Client: My target is a BetI-type transcriptional repressor C-terminal domain-containing protein from Burkholderia cepacia. The site lies on its helices and mixes hydrophobic and charged side chains.

The target sequence: MTAEGRLEKVVRLLLEDGKQPRTQSLFVNFWALVQTQEFARKMLEEGYGFQRRVIAGFMEAVNPALSQAALARRAALVTAQIEGLIVLIPQRNRFPSDIKGIEDDAVMAVLALAKAP

My starting nanobody: DVQLVESGGGLVQPGGSLRLSCAASGFISSLGSMGWFRQAPGKEREFIGAIIIALGITYYAVSEKGRFTISRDNSKNTLYLQMNSLRPEDTAVYYCAAGRSPRLVLSEEIYDYWGQGTLVTVSS

The two are predicted to dock like this:
């Protein structure tokens, strides 16, 4: 499997997981808790730090010429896009019909960002 | 339903090594992650490390870097924790956990299934 194929696979894995109402409940509530709870802020910082590092590794395989700073920023944007899409699925297992297929566009955006100079 | 059974705990001298095993059975196709936690007497349960099953990627708590190694035998659905250079402060009950989400594997809340734990005692 190509480096691009591997990056696509991780993005789709996380997008499909985000469609699960249980995942949505867990993370939407965590996002709310970080406003007032120190333990939630720490857990979210560490967990998203881990997720960003995973994505950065897949992006580096696509474009080894990227600096570590560029990888960190691009992986953060990819993470934000994947997590942010949960906002569009309030307790459903699919996106609204007017944006059906957005997963393909999300993957396309991630791949374009990884390959950009 | 998923069942997790830990084994390999016991008494070990300081500087020694142990390998813990966690056999998963039941509806294991639903699992996205597996991990190890521990709880020392009088302390809160502490994350050690985890694996994202579909990706084969392992991650460790910063405090455990270098001494512990997580691996998984996909054919046997068994998670391992190799512990080296053990110290008395590693004495704890060690728990295997499994969750359906590959996200935020550090958080106890994503793990739906827990083993009963296996005691590791590091003592002269």
């Amino acid at each position: 499997m190509t480096a691009e194929g591997r990056l696509e696979k991780v993005v789709r894995l996380l997008l499909e997981d985000g469609k699960q109402p249980r995942t949505q409940s867990l993370f939407v509530n965590f996002w709310a808790l970080v406003q007032t709870q120190e333990f939630a802020r720490k857990m979210l910082e560490e967990g998203y730090g881990f997720q960003r590092r995973v994505i950065a590794g897949f992006m580096e395989a696509v474009n080894p010429a990227l600096s570590q700073a560029a990888l960190a920023r691009r992986a953060a944007l990819v993470t934000a896009q994947i997590e942010g899409l949960i906002v569009l699925i309030p307790q459903r297992n699919r996106f609204p019909s007017d944006i059906k297929g957005i997963e393909d566009d999300a993957v396309m955006a991630v791949l374009a960002l990884a390959k950009a100079p | 339903d998923v069942q997790l059974v830990e084994s390999g705990g016991g008494l070990v001298q300081p500087g020694g090594s142990l390998r813990l095993s966690c056999a998963a059975s039941g509806f294991i196709s639903s699992l996205g992650s597996m991990g190890w936690f521990r709880q020392a007497p009088g302390k809160e349960r502490e994350f050690i490390g985890a694996i994202i099953i579909a990706l084969g990627i392992t991650y460790y708590a910063v405090s455990e870097k270098g001494r512990f190694t997580i691996s998984r035998d996909n054919s046997k659905n068994t998670l391992y924790l190799q512990m080296n250079s053990l110290r008395p402060e590693d004495t704890a009950v060690y728990y295997c956990a499994a969750g359906r989400s590959p996200r935020l594997v550090l958080s106890e809340e994503i793990y739906d299934y827990w083993g009963q734990g296996t005691l590791v005692t590091v003592s002269s």

Consultant: Every structure and effect on binding here is computed, a judgment from how a structure prediction model rates the interface, and none is measured. Numbering is sequential along each chain, without an antibody scheme.

The binder's CDR2 lies against target Val10, Leu13, Phe50, Val54 and Phe58. Its CDR3 meets charged target residues Asp17, Arg22 and Glu83, and hydrophobic ones including Leu26 and Phe27. Each mutant is compared with the working design, the best so far.

Client: What does Ile57Met do in CDR2?

Consultant: Predicted affinity holds steady, so Ile57 stays. Isoleucine touches target Val54 and Phe58, while methionine keeps only Phe58. Another hydrophobic side chain seems tolerable here.

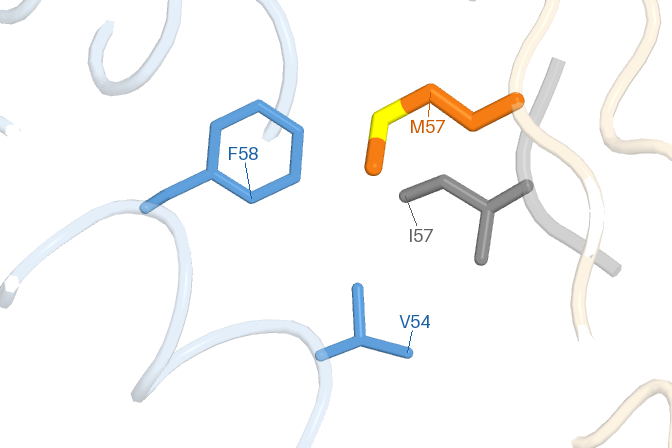
Ile57Met, with the old side chain gray, the new one orange, and target Val54 and Phe58 blue. These views use one predicted model apiece and draw its polar contacts as dashes; a bond that most other predictions lack is treated as absent in the text.

Client: And Ser101His, in CDR3?

Consultant: It scores below the working design. Serine hydrogen-bonds to target Asp17. The bulkier ring may not fit there, but the mutant cannot be placed reliably, so its contacts are unknown.

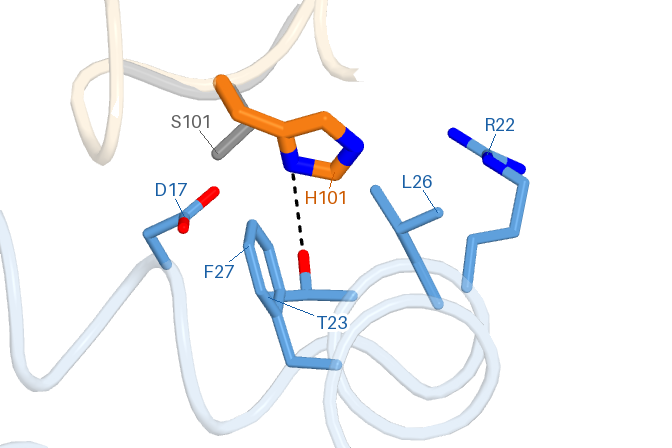
Ser101His beside target Asp17, Arg22, Thr23, Leu26 and Phe27.

Client: What about Arg100Gly?

Consultant: The modelled interaction is about as strong as before, and Arg100 stays. The binder's arginine sits near target Arg22, positive against positive. Glycine removes that pairing and only grazes target Asp17 and Arg22. Nearby contacts are both gained and lost, so any relief from repulsion may be offset.

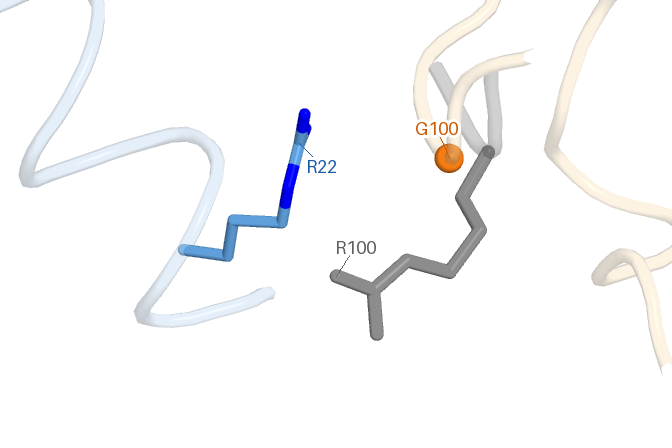
Arg100Gly beside target Arg22.

Client: How does Leu104Val fare?

Consultant: Predicted affinity rises, and this becomes the working design. Leucine lies against target Phe27, Gly47 and Tyr48, whereas valine meets Gly47 and Phe50. Binder Val62 also gains target Glu46 and binder Ile110 gains target Phe27, while binder Tyr59 loses target Val54. The benefit may come from this wider resettling more than from valine's own contacts.

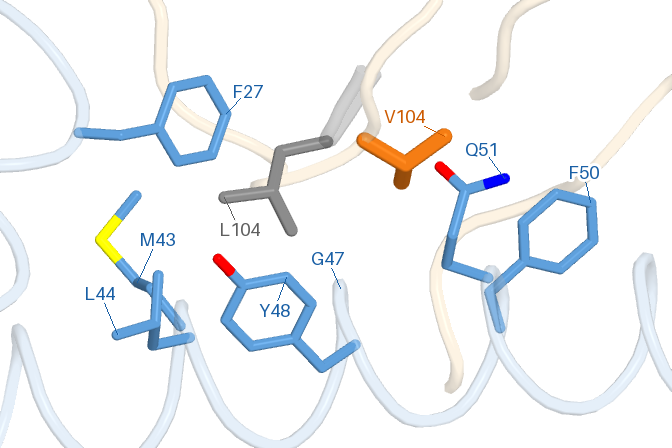
Leu104Val among target residues including Phe27, Gly47, Tyr48 and Phe50.

Client: What happens with Arg103Asn?

Consultant: The modelled interaction gets much weaker. Arginine forms salt bridges with target Asp17 and Glu83, hydrogen-bonds to the backbone of target Leu14, and rests against target Thr23 and Phe27. The mutant has no dependable pose; short, neutral asparagine presumably cannot span those partners.

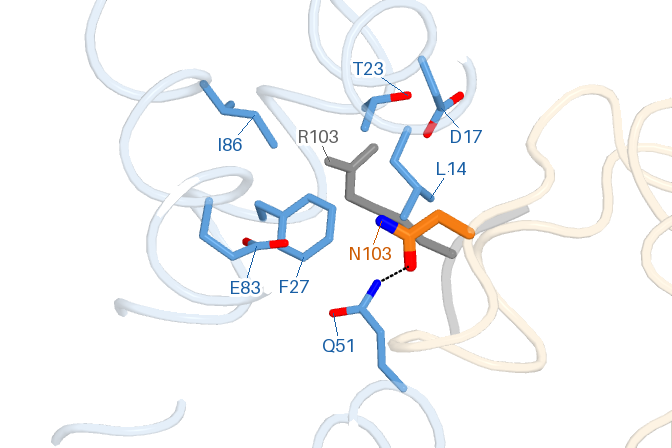
Arg103Asn with target Leu14, Asp17, Thr23, Phe27 and Glu83.

Client: And Arg100Ser?

Consultant: Predicted affinity falls. Like glycine, serine removes the charge near target Arg22 and hardly reaches it or Asp17. Binder Leu31 picks up target Leu13, but the recently gained contacts of binder Val62 and Ile110 disappear, which may explain the drop. Glycine appears in a different background, so the two are not directly comparable.

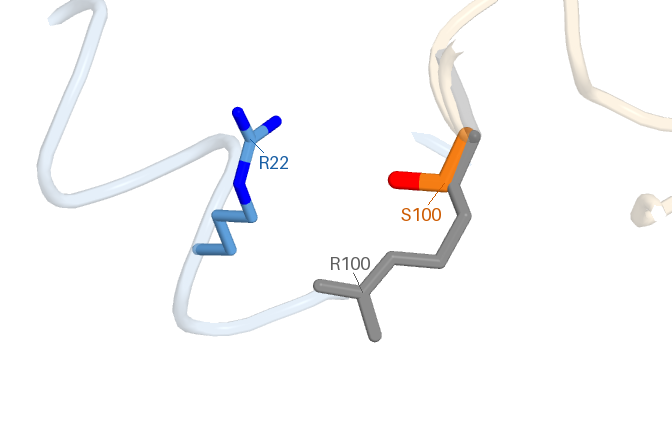
Arg100Ser next to target Arg22.

Client: What does Ser101Lys give?

Consultant: It scores far below the working design. Lysine could in principle pair with target Asp17, serine's hydrogen-bond partner, yet no trustworthy arrangement emerges. As with histidine, size is a plausible problem, and a complementary charge does not make up for it.

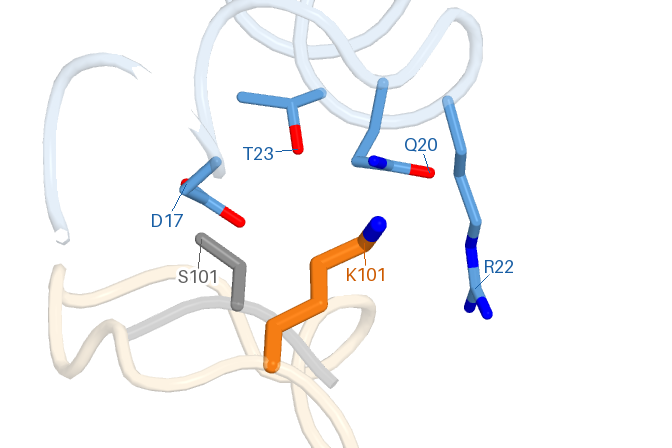
Ser101Lys near target Asp17, Gln20, Arg22 and Thr23.

Client: How about Val104Phe?

Consultant: Predicted affinity rises sharply, and Phe104 enters the working design. Where valine touches target Gly47 and Phe50, phenylalanine meets Phe27, Gly47 and Tyr48. Glycine's lack of a side chain probably leaves room for a ring among those aromatic neighbours.

Some contacts elsewhere are lost, but binder Ala54 gains a backbone hydrogen bond to target Lys9, and binder Val105 and Glu109 reach target Phe50 and Met43, respectively. The original leucine has the same packing partners as phenylalanine, suggesting that how the space is filled matters.

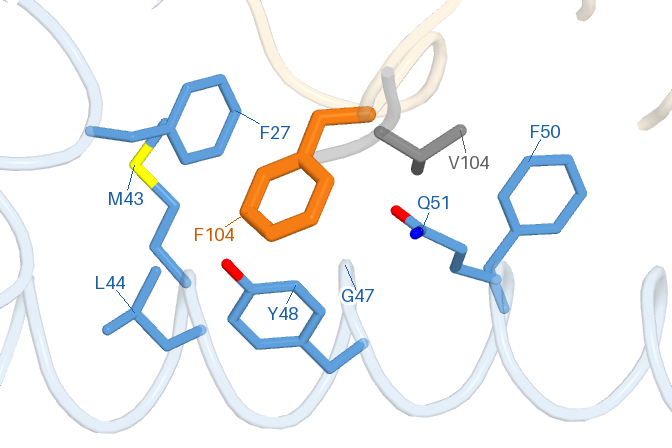
Val104Phe amid target Phe27, Gly47, Tyr48, Phe50 and their neighbours.

Client: What comes of Ile110Tyr?

Consultant: The modelled interaction becomes far weaker. Isoleucine touches target Phe27, and tyrosine adds target Leu26 and Met43, but the bond from binder Ala54 to target Lys9 goes. The larger side chain may push the binder out of position. Touching more residues need not mean fitting better.

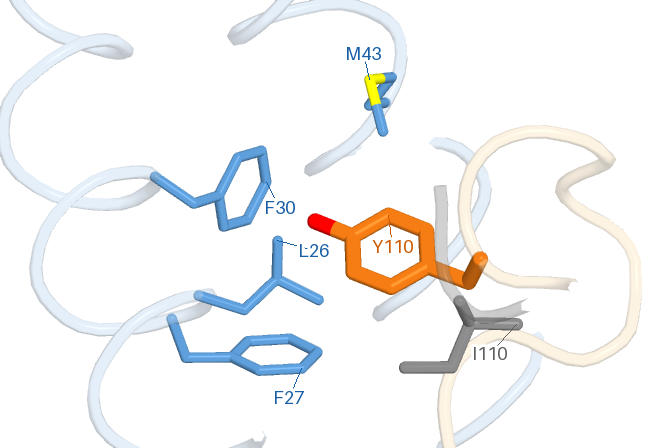
Ile110Tyr against target Leu26, Phe27, Phe30 and Met43.

Client: And Arg103His?

Consultant: Predicted affinity falls steeply. The mutant's placement is too uncertain to read contacts from. Histidine is shorter than arginine and mostly uncharged, so it probably cannot replace the salt bridges to target Asp17 and Glu83.

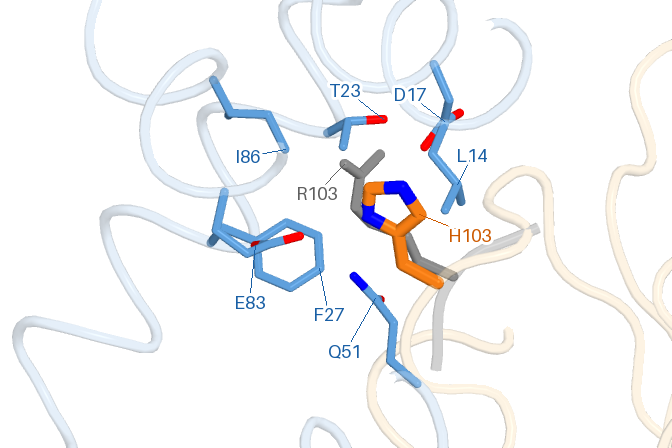
Arg103His with target Leu14, Asp17, Phe27 and Glu83.

Client: What does Arg103Asn do now that the binder has Phe104?

Consultant: Again it scores far below the working design, with no reliable pose. The ring next door apparently cannot compensate for losing arginine's salt bridges and its hydrogen bond to the target's Leu14 backbone.

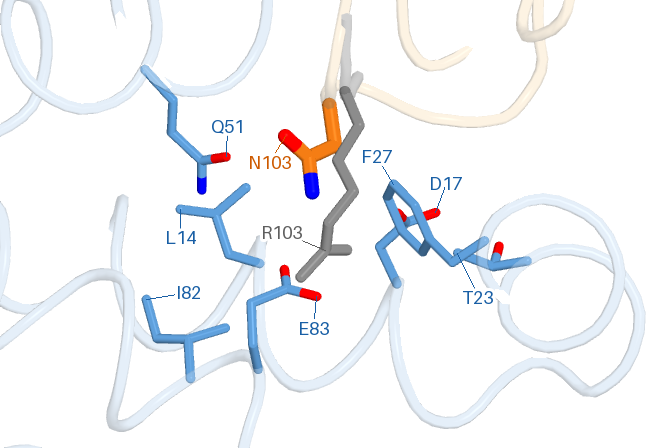
Arg103Asn among target residues including Leu14, Asp17, Ile82 and Glu83.

Client: Back in CDR2, what about Leu55Ser?

Consultant: The modelled interaction weakens greatly. Leucine covers target Lys9, Val10 and Leu13, whereas serine makes no lasting contact. A small polar group likely leaves this largely hydrophobic patch uncovered, and added packing between binder Arg103 and target Glu83 does not rescue it.

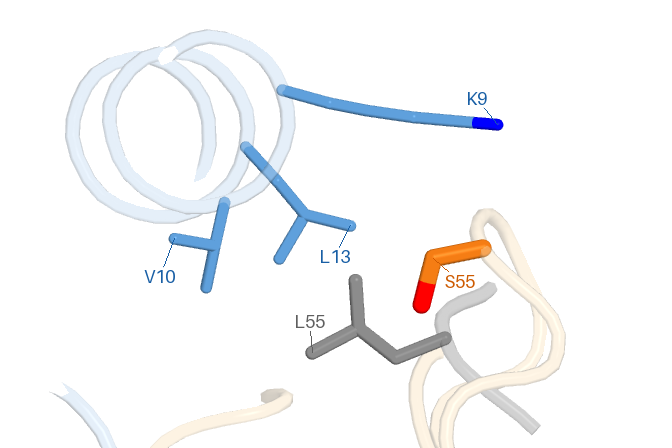
Leu55Ser beside target Lys9, Val10 and Leu13.

Client: How does Glu109Leu do?

Consultant: It scores above the working design and is carried forward. Glutamate touches target Met43, while leucine settles against target Leu26, Phe27 and Phe30. Binder Arg103 also gains packing with target Glu83. That hydrophobic cluster probably suits leucine better than a carboxylate, which is costly to take out of water.

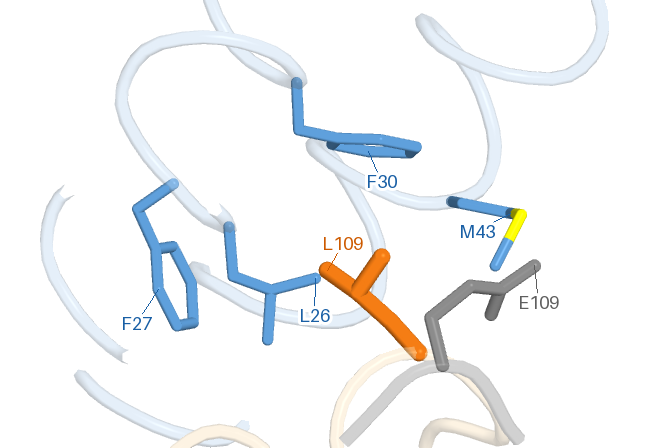
Glu109Leu with target Leu26, Phe27, Phe30 and Met43.

Client: And Leu106Phe?

Consultant: Predicted affinity is essentially unchanged, so Leu106 remains. The ring trades leucine's contact with target Phe50 for target Met43, Glu46 and Gly47. Among other shifts, binder Tyr59 gains a hydrogen bond to target Glu46 but leaves Val54, and binder Leu55 loses target Lys9. Gains and losses seem to cancel.

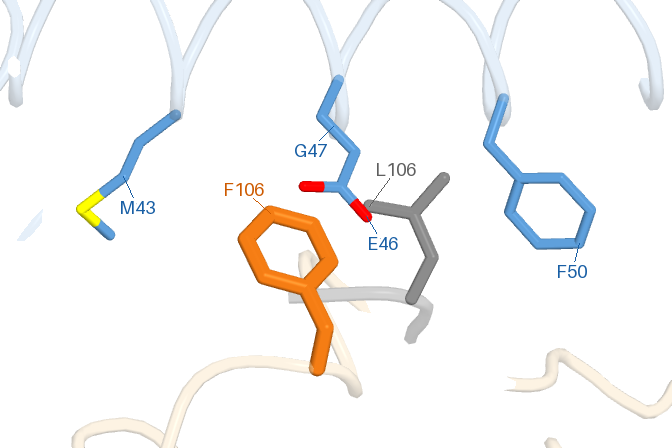
Leu106Phe near target Met43, Glu46, Gly47 and Phe50.

Client: What is the effect of Asp112Tyr?

Consultant: It scores about level with the working design, which keeps Asp112. Aspartate forms a salt bridge with target Arg22, and tyrosine finds no consistent partner. The bridge therefore seems to add little, as is common when water competes for the charges.

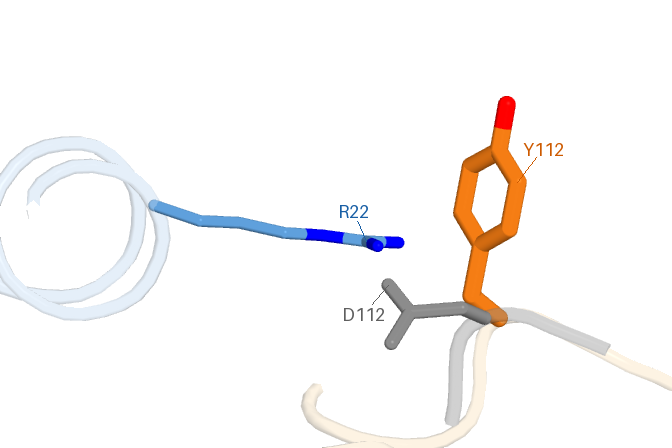
Asp112Tyr beside target Arg22.

Client: What about Leu106Ile?

Consultant: The modelled interaction is much the same, and leucine stays. Both isomers rest on target Phe50, with no changes elsewhere. Together with the phenylalanine result, this suggests the position accepts several hydrophobic shapes.

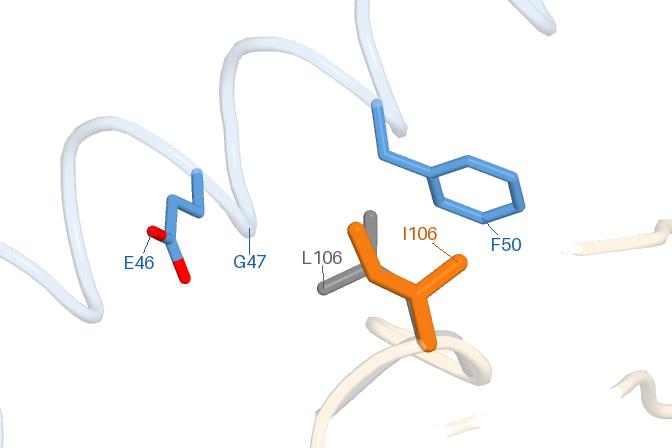
Leu106Ile alongside target Glu46, Gly47 and Phe50.

Client: How does Ser101Gly turn out?

Consultant: Predicted affinity falls a long way. Glycine loses the hydrogen bond to target Asp17 and scarcely brushes it. Binder Leu109 and Ile110 also come away from target Phe27, and binder Arg100 stops packing against target Arg22. Smallness alone is not enough: serine's hydroxyl may hold the loop in place, while glycine lets it flex.

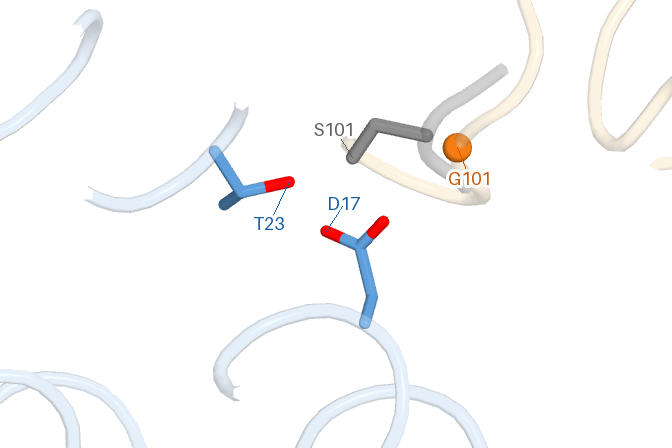
Ser101Gly near target Asp17 and Thr23.

Client: And Phe104Ile?

Consultant: This mutant scores far below the working design. Phenylalanine sits against target Phe27, Gly47 and Tyr48, with a backbone hydrogen bond to Gln51. Isoleucine lacks that bond and shifts to target Phe50, Gln51 and Val54. Neighbouring contacts rearrange too, with binder Leu109 losing target Phe27. Like valine, isoleucine branches close to the backbone and seems unable to fill the space the ring occupies.

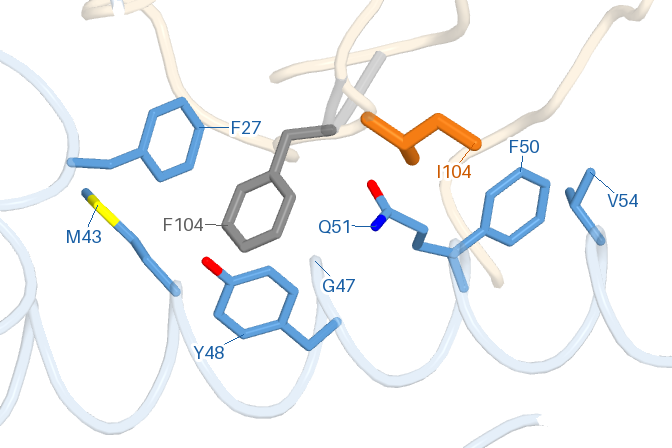
Phe104Ile with target Phe27, Gly47, Tyr48, Phe50, Gln51 and Val54.

Client: Which design is best overall?

Consultant: The one carrying Leu104Phe + Glu109Leu, with position 104 reached by way of valine. It scores far above the starting nanobody, and its interface is predicted with confidence.

Its sequence: DVQLVESGGGLVQPGGSLRLSCAASGFISSLGSMGWFRQAPGKEREFIGAIIIALGITYYAVSEKGRFTISRDNSKNTLYLQMNSLRPEDTAVYYCAAGRSPRFVLSELIYDYWGQGTLVTVSS

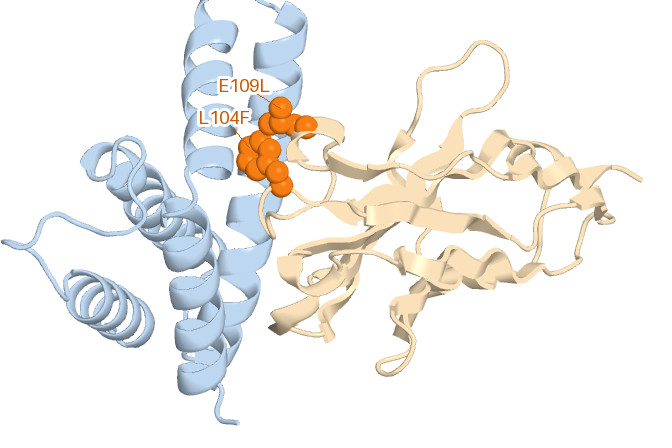
The whole final complex, with the target pale blue, the binder pale orange, and the side chains changed by Leu104Phe + Glu109Leu as orange spheres.

Client: So what does this target want from a binder?

Consultant: The predictions favor a precise polar anchor surrounded by hydrophobic packing. The anchor is in CDR3: long, positive Arg103 bridges target Asp17 and Glu83, while small Ser101 offers a hydroxyl to target Asp17.

For packing, they favor an aromatic ring at binder position 104, over target Gly47 and against Phe27 and Tyr48. They also favor leucine at binder 109 for target Leu26, Phe27 and Phe30, isoleucine at binder 110 for target Phe27, and leucine at binder 55 for target Val10 and Leu13. Binder positions 57 and 106 tolerate the hydrophobic alternatives tried, and the salt bridge from 112 looks dispensable.

On the binder, the predictions argue against shorter, neutral residues at 103, bulk or glycine at 101, valine or isoleucine in place of the ring at 104, tyrosine at 110 and a small polar residue at 55. Removing binder Arg100 brings no predicted gain, despite the like charge facing it.